Interviewer: The target is a luciferase-like domain-containing protein: MPGPVQGTVPGGVQSADRPSVWLLGSSGFSARLAGMLGLPFSFAHHFSAANTVPALDLYRESFRPSAVLDKPYASIGVSAFAAEDEKEAHRQVLTGALAMIRLRTGRPGLVPTPEEAEGYEFNEIERDFINGWLANVEYGSPDQVREGLDGLIKRTGADEIKITANAHGRAARLRSYELIADAYDLPTAQTEA

The starting nanobody, numbered sequentially, is: QVQLVESGGGLVQAGGSLKVSCAASGRTDVIRPMAWFRQAPGKEREFVSGIVRFGFTSYADSVKGRFTISRDNTKNTVSLQMDSLKPEDTAVYYCAASLSSSRPLSDEEGYDYWGQGTQVTVSS

Here is the predicted structure of the unmutated complex.
């Protein structure tokens, strides 16, 4: 049985006879509702990391077996980014934060390079935003990401983790998925034949 | 395993300064954020300041502007420079470290390793 962390190709196809119904949430209300309805619950860790453990605990405490599910089943959505070393991972993740700052301040369409993000002079408000942005990403070297995800699984009891990339460039995102997959000894598609 | 050892606590007069330090040993290459928490007698432990490896920091409102956190990744130490100390800063100061970057610096539950604490006493 594969562990809770699984690598997938973005846009994968499910072969179920009918769609699975999940409640998605980032709040205690959605967790309680999913539990009371006996549904699988997916928590958006990458939007509300501090609330993951309380929400999953509430989901399990509220759980009532249903026609769909006889025991709790929870997944978390995690933004993760691996690079060859932690400094590079940080640099790439910071690029996304700067892009979001530019979007919020009325400069959409200007996509920063990692070099621009690294050299950017953040004011105090921007630093608070960056801290929040970084707090929602598991980033680092492949070993660091693995340790962080393993710890997250242990603390949350999640049955499944769904990983999304948090980086600007397509090549950096693909390399990140490869590094994470390698860290977990998961099969990887050959992306460069 | 990671071990954290605080040092530098002591008695200081109100308005004075003190620096506490925390040395990490063991598997320090997987330590992500590090933070200082404090606990006054009869009170809940509270966040003071946190820092990631690349210099981004966070501070509790009550200490912002007076305390400065710094981190030496070569020596695996984190330090808290405490200036303009007040009697209400009296507490045991705890160093904490997390293996995870996807948690807010102030989230006490996100820290995997804790030191034994160092006493800071600010007399009036």
């Amino acid at each position: 049985m594969p562990g809770p962390v699984q690598g997938t190709v973005p846009g994968g196809v499910q072969s179920a006879d009918r769609p699975s119904v999940w409640l998605l949430g980032s709040s205690g209300f959605s967790a309680r509702l999913a539990g009371m309805l006996g549904l699988p619950f997916s928590f958006a860790h990458h939007f509300s990391a501090a609330n993951t453990v309380p929400a999953l605990d509430l989901y399990r405490e509220s759980f009532r077996p249903s026609a769909v599910l006889d025991k709790p089943y929870a997944s978390i959505g995690v933004s993760a980014f691996a690079a060859e070393d932690e400094k590079e991972a940080h640099r790439q993740v910071l690029t996304g934060a700067l892009a979001m700052i530019r979007l919020r301040t009325g400069r959409p369409g200007l996509v920063p390079t990692p070099e621009e993000a690294e050299g950017y002079e953040f004011n105090e408000i921007e630093r608070d935003f960056i801290n929040g942005w970084l707090a929602n990403v598991e980033y680092g070297s492949p070993d660091q990401v693995r340790e962080g995800l393993d710890g997250l699984i242990k603390r949350t009891g999640a049955d499944e983790i769904k990983i999304t990339a948090n980086a600007h460039g397509r090549a950096a995102r693909l390399r990140s998925y490869e590094l994470i997959a390698d860290a977990y000894d998961l099969p990887t598609a050959q992306t460069e034949a | 395993q990671v071990q954290l050892v605080e040092s530098g606590g002591g008695l200081v007069q109100a308005g004075g300064s003190l620096k506490v330090s925390c040395a990490a040993s063991g598997r320090t290459d997987v330590i992500r954020p590090m933070a200082w928490f404090r606990q006054a007698p009869g009170k809940e432990r509270e966040f003071v300041s946190g820092i990631v490896r690349f210099g981004f920091t966070s501070y509790a409102d009550s200490v912002k502007g007076r305390f400065t956190i710094s981190r030496d990744n070569t020596k695996n130490t984190v330090s808290l420079q405490m200036d303009s100390l007040k009697p209400e800063d009296t507490a045991v100061y705890y160093c904490a470290a997390s293996l995870s970057s996807s948690r807010p610096l102030s989230d006490e539950e996100g820290y995997d390793y804790w030191g034994q604490g160092t006493q800071v006493t600010v007399s009036s």

Designer: All structures and effects here are computed predictions, not measurements.

Interviewer: The binder's Val52, in CDR2, just grazes the target's Tyr139. Does V52K make it stick better?

Designer: No, predicted binding is far worse, with no reliable pose emerging. A long, charged side chain may be hard to accommodate in this design.

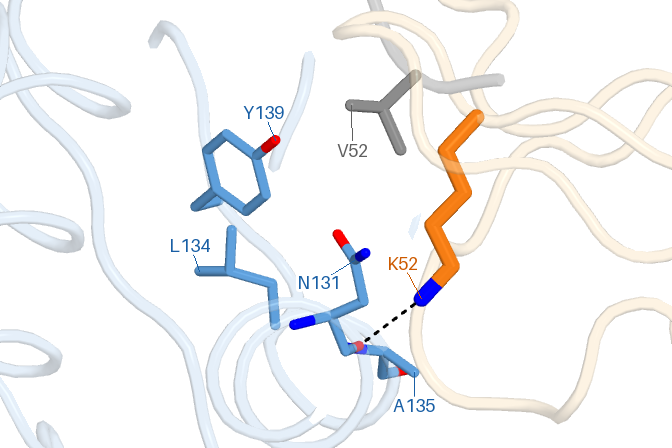
V52K near the target's Asn131, Leu134 and Tyr139, with the old side chain gray, the new orange and target residues blue. Each close-up shows one of several predicted models, with close polar atoms joined by dashes; only those that persist from model to model count as bonds in the text.

Interviewer: Arg32 in CDR1 forms a salt bridge with the target's Glu86, hydrogen-bonds to Tyr139's backbone and contacts Gln144. Leu99 in CDR3 brushes Gln144, Glu147 and Gly148. Is the target held less tightly after R32Q/L99V?

Designer: No, more tightly, by prediction, making this the best design so far. Gln32 keeps only the backbone bond, and Val99 touches lightly. The binder's Arg27 gains a salt bridge to Asp143, and Val52 meets Leu134. The loops may settle better, but neither mutation can be credited alone.

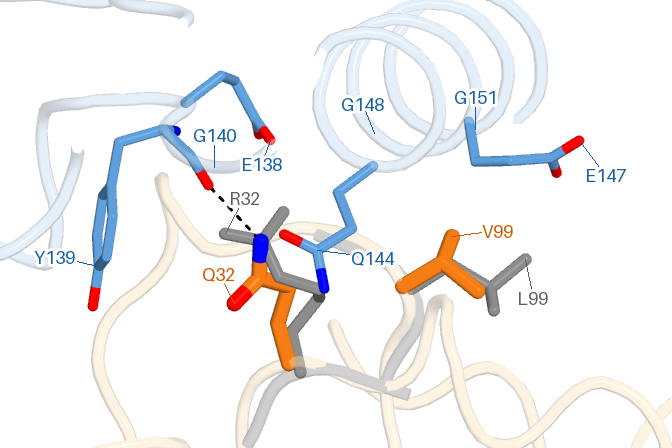
R32Q/L99V near the target's Tyr139, Gln144 and Glu147.

Interviewer: Val30 in CDR1 rests against the target's Glu147. Is binding worse or better with V30F?

Designer: Worse, the predictions say. Phe30 also reaches Asp143 and Gln144, but Arg27 loses its bridge to Asp143. The ring probably intrudes on a polar helix face better served by charge pairing.

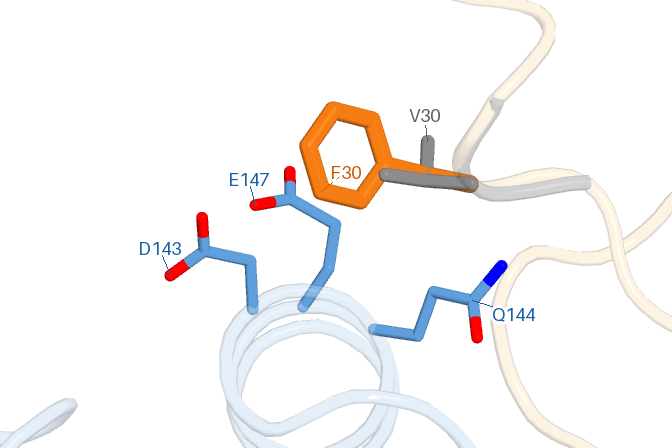
V30F beside the target's Asp143, Gln144 and Glu147.

Interviewer: Ser101 in CDR3 hydrogen-bonds with the target's Val137, Glu138 and Tyr139. Would binding suffer with S101K?

Designer: Yes, it is predicted to suffer greatly. Lys101 loses the Val137 bond, Gln32 lets go of Tyr139, and the binder's Val52 and Phe56 leave Leu134. Lysine seems too long to sit against this strand without displacing its neighbours.

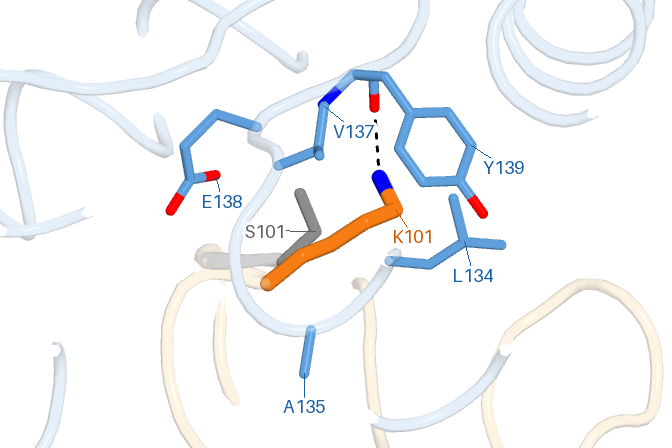
S101K beside the target's Val137, Glu138 and Tyr139.

Interviewer: Arg103 in CDR3 makes a backbone hydrogen bond with the target's Ala135 and lies near its Arg155. What happens with R103G?

Designer: Predicted binding improves, and this becomes the best design so far. Gly103 keeps the backbone bond. Removing the repulsion between arginines probably outweighs losing Val52's contact with Leu134 and Ser102's backbone bond to the target's His45.

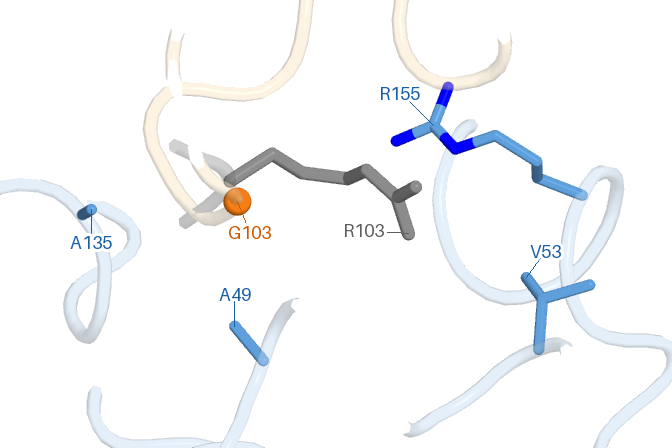
R103G near the target's Ala135 and Arg155.

Interviewer: Asp112 in CDR3 forms a salt bridge with that same Arg155. Does D112N sacrifice binding strength?

Designer: Yes, predicted strength drops. Asn112 finds no lasting partner, and the binder's Ser100 loses its hydrogen bond to Arg155. Asparagine is similar in size but neutral, so the charge appears to matter.

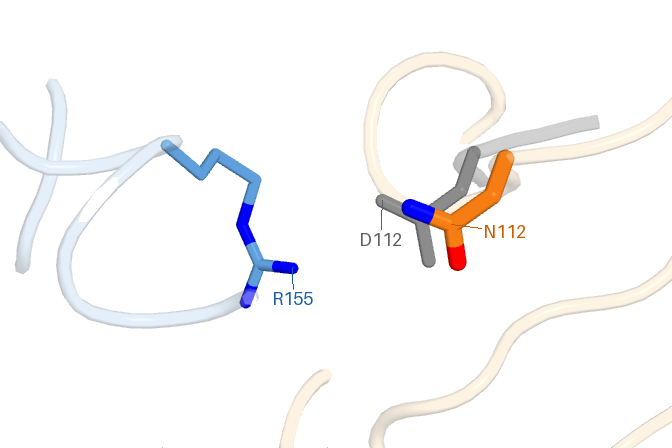
D112N near the target's Arg155.

Interviewer: Pro104 in CDR3 lies against the target's Ala50. Does P104Y give a better grip?

Designer: No, the computed grip is worse. Tyr104 contacts Gly132 and Ala135 instead. Despite new contacts elsewhere, losing proline's rigidity and its fit against Ala50 may cost more.

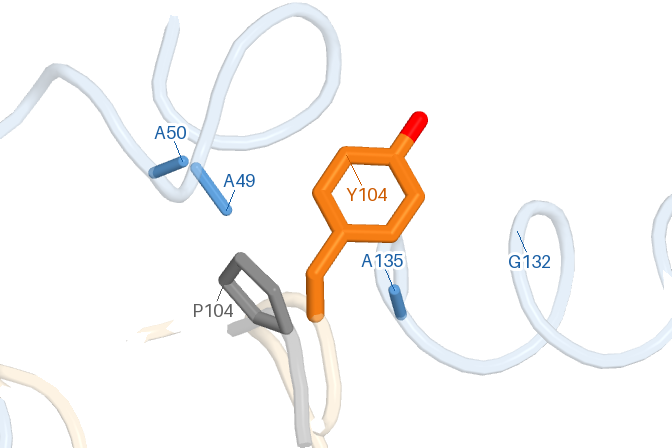
P104Y among the target's Ala50, Gly132 and Ala135.

Interviewer: Ser102 in CDR3 nestles against the target's His45 and Glu138, hydrogen-bonding to both. Will S102Q loosen binding?

Designer: Yes, greatly, by prediction, and the model cannot place the binder reliably. Glutamine can hydrogen-bond too, but probably needs more room than serine's niche offers.

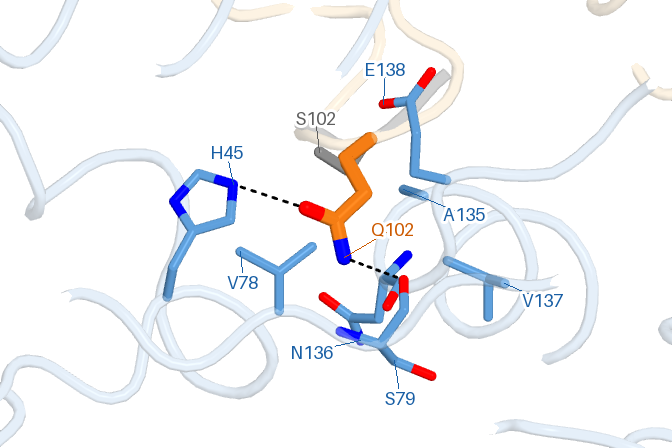
S102Q near the target's His45 and Glu138.

Interviewer: Ser100 in CDR3 hydrogen-bonds to the target's Glu138 and Arg155. Is S100R worse or better?

Designer: Most likely far worse, as no convincing complex is predicted. Arginine could pair with Glu138 in principle, but it presumably crowds the site and repels Arg155.

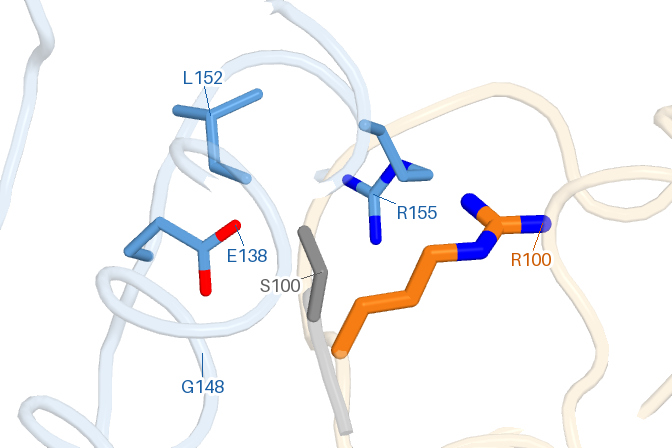
S100R near the target's Glu138 and Arg155.

Interviewer: Ser98 in CDR3 skims the target's Arg155, while Pro104 meets Ala50. Would binding suffer with S98P/P104V?

Designer: Yes, severely in the predictions, which settle on no dependable pose. Moving a proline could reshape CDR3, though the mutations' effects cannot be separated.

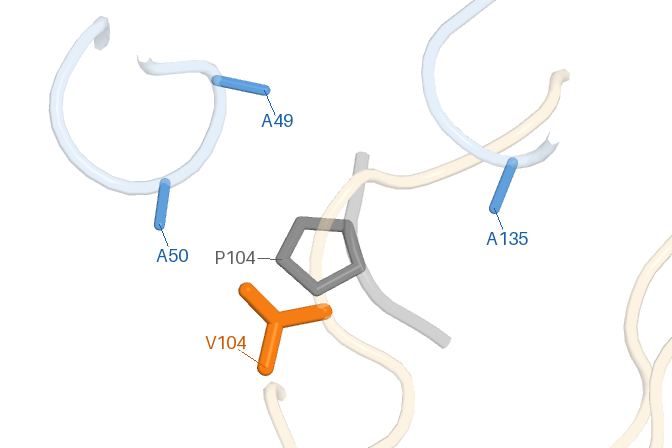
The P104V part of S98P/P104V, near the target's Ala49, Ala50 and Ala135.

Interviewer: Back to Ser102, bonded to the target's His45 and Glu138. What happens with S102K?

Designer: Modelled binding gets much weaker, again without a reliable pose. Lysine's charge complements Glu138, so, as with glutamine, size is the likelier obstacle.

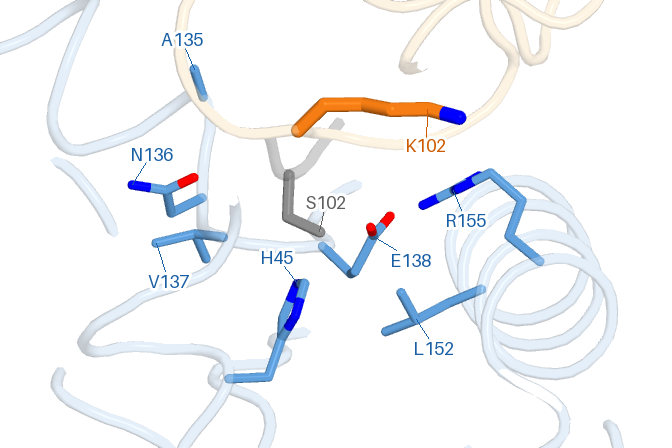
S102K near the target's His45 and Glu138.

Interviewer: Arg53 in CDR2 lies against the target's Glu86 in a salt bridge. Does R53Y sacrifice strength?

Designer: Yes, a great deal of predicted strength. Tyr53 touches Glu86 and Lys87 but cannot pair charges, and Arg27's bridge to Asp143 also disappears. Aromatic contact seems a poor substitute for a positive charge here.

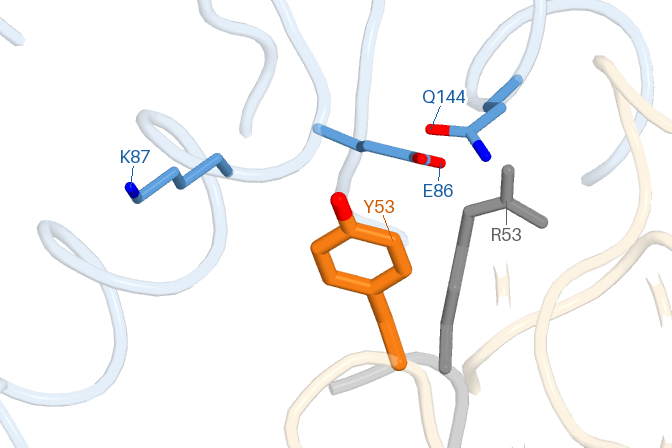
R53Y beside the target's Glu86 and Lys87.

Interviewer: Ser100 links the target's Glu138 and Arg155. Does S100Q make the binder stick better?

Designer: No, predicted binding is worse. Gln100 keeps the Arg155 bond and presses against Glu138, Gly148 and Leu152, but no longer hydrogen-bonds to Glu138. A short hydroxyl apparently suits this gap better.

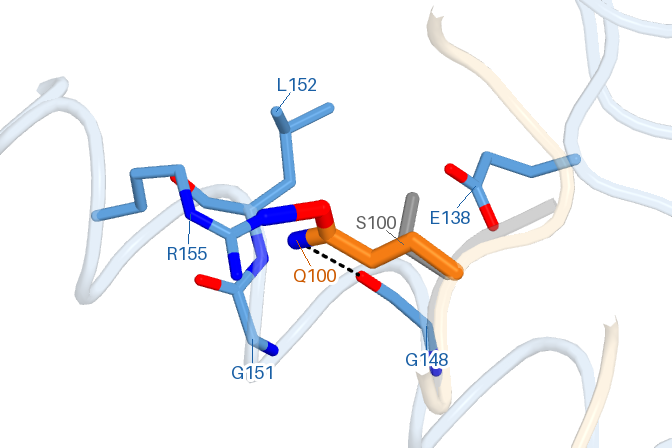
S100Q among the target's Glu138, Gly148, Leu152 and Arg155.

Interviewer: Gln32 hydrogen-bonds to the backbone of the target's Tyr139. Is the target held less tightly after Q32N?

Designer: Yes, less tightly, by prediction. Asn32 only grazes Tyr139, and Asp112's bridge to Arg155 is lost too. Being a carbon shorter, the side chain probably cannot reach the backbone.

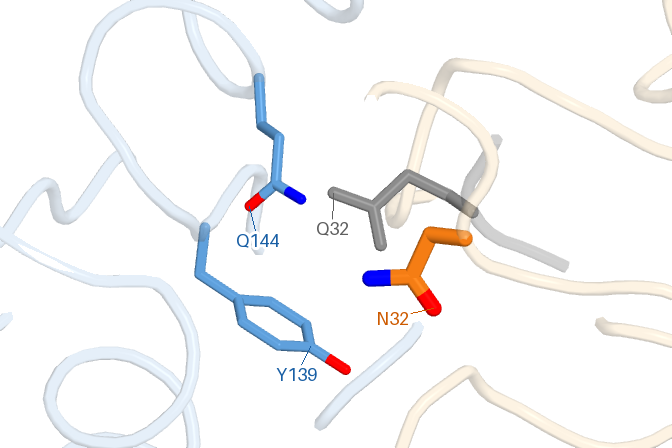
Q32N near the target's Tyr139 and Gln144.

Interviewer: With R32Q/L99V/R103G in place, Val52 lightly touches the target's Leu134 and Tyr139. Is V52K worse or better here?

Designer: Better, the predictions say, so it becomes the best design so far. Lys52 lies along Asn131 and Leu134, and Ser100 gains a hydrogen bond to the target's Gly148 backbone. The same mutation fared badly in the starting design, so its effect depends on context. The intervening changes may let lysine's long stem fit, though the contacts don't show how.

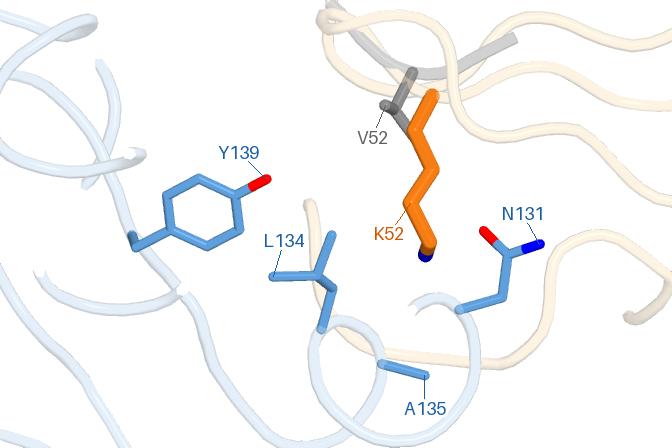
V52K near the target's Asn131, Leu134 and Tyr139.

Interviewer: Arg53 pairs with the target's Glu86, and Ser100 bonds to Glu138, Arg155 and Gly148. Would binding suffer with R53W/S100F?

Designer: Yes, predicted binding suffers badly, with no credible pose. Both mutations replace polar partners with bulky rings, and both positions have already resisted substitution, so either could be responsible.

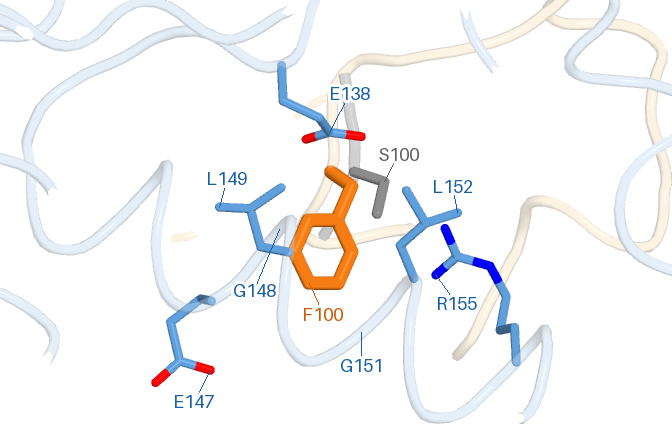
The S100F part of R53W/S100F, laid onto the earlier design's pose near the target's Glu138, Gly148 and Arg155.

Interviewer: Ser102 still bonds to the target's His45 and Glu138. What happens with S102D?

Designer: Binding is expected to be much weaker, and the binder again cannot be placed with confidence. Aspartate may repel Glu138, but neutral, positive and negative replacements all fare badly, suggesting a niche that needs serine's small hydroxyl.

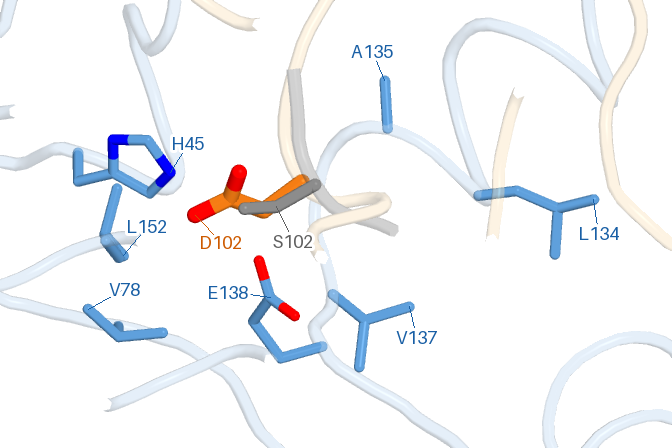
S102D laid onto the earlier design's pose, near the target's His45 and Glu138.

Interviewer: Lys52 rests along the target's Asn131 and Leu134. Does K52S sacrifice strength?

Designer: No, predicted strength is roughly preserved, and the best design so far keeps lysine. Ser52 makes no lasting contact, and Ser100's bond to Gly148 goes. Lysine's contacts therefore seem dispensable, and they don't explain its advantage over valine.

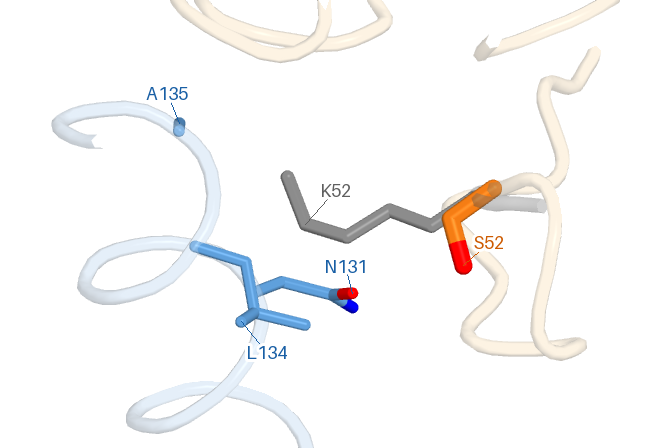
K52S near the target's Asn131, Leu134 and Ala135.

Interviewer: Which design is best overall?

Designer: The one carrying R32Q/V52K/L99V/R103G, with a confidently modelled interface and far better predicted binding than the start: QVQLVESGGGLVQAGGSLKVSCAASGRTDVIQPMAWFRQAPGKEREFVSGIKRFGFTSYADSVKGRFTISRDNTKNTVSLQMDSLKPEDTAVYYCAASVSSSGPLSDEEGYDYWGQGTQVTVSS

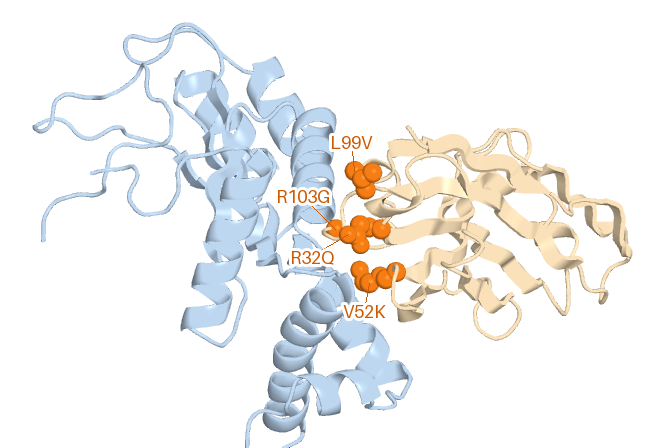
The whole final complex, with the target pale blue, the binder pale orange and the side chains that differ from the start as orange spheres.

Interviewer: What does this target want from a binder?

Designer: The predictions favor small, polar side chains in CDR3, with Ser100, Ser101 and Ser102 hydrogen-bonding around the target's Glu138–Tyr139 strand and His45. They favor glutamine over asparagine at binder position 32 to reach that strand, and proline at 104 against Ala50.

On the surrounding helices, they favor complementary charges: the binder's Arg53 with Glu86, Asp112 with Arg155, and Arg27 with Asp143 and Glu147. The binder's Phe54 and Phe56, neither of them varied, supply aromatic contact near His90 and Leu134 respectively. Position 52 accepts lysine or serine once the other mutations are present, and glycine suits 103.

They argue against enlarging the serines at 100 to 102, placing positive charge near the target's Arg155, giving up the salt bridges at binder positions 53 and 112, or adding aromatic bulk at 30 or 104.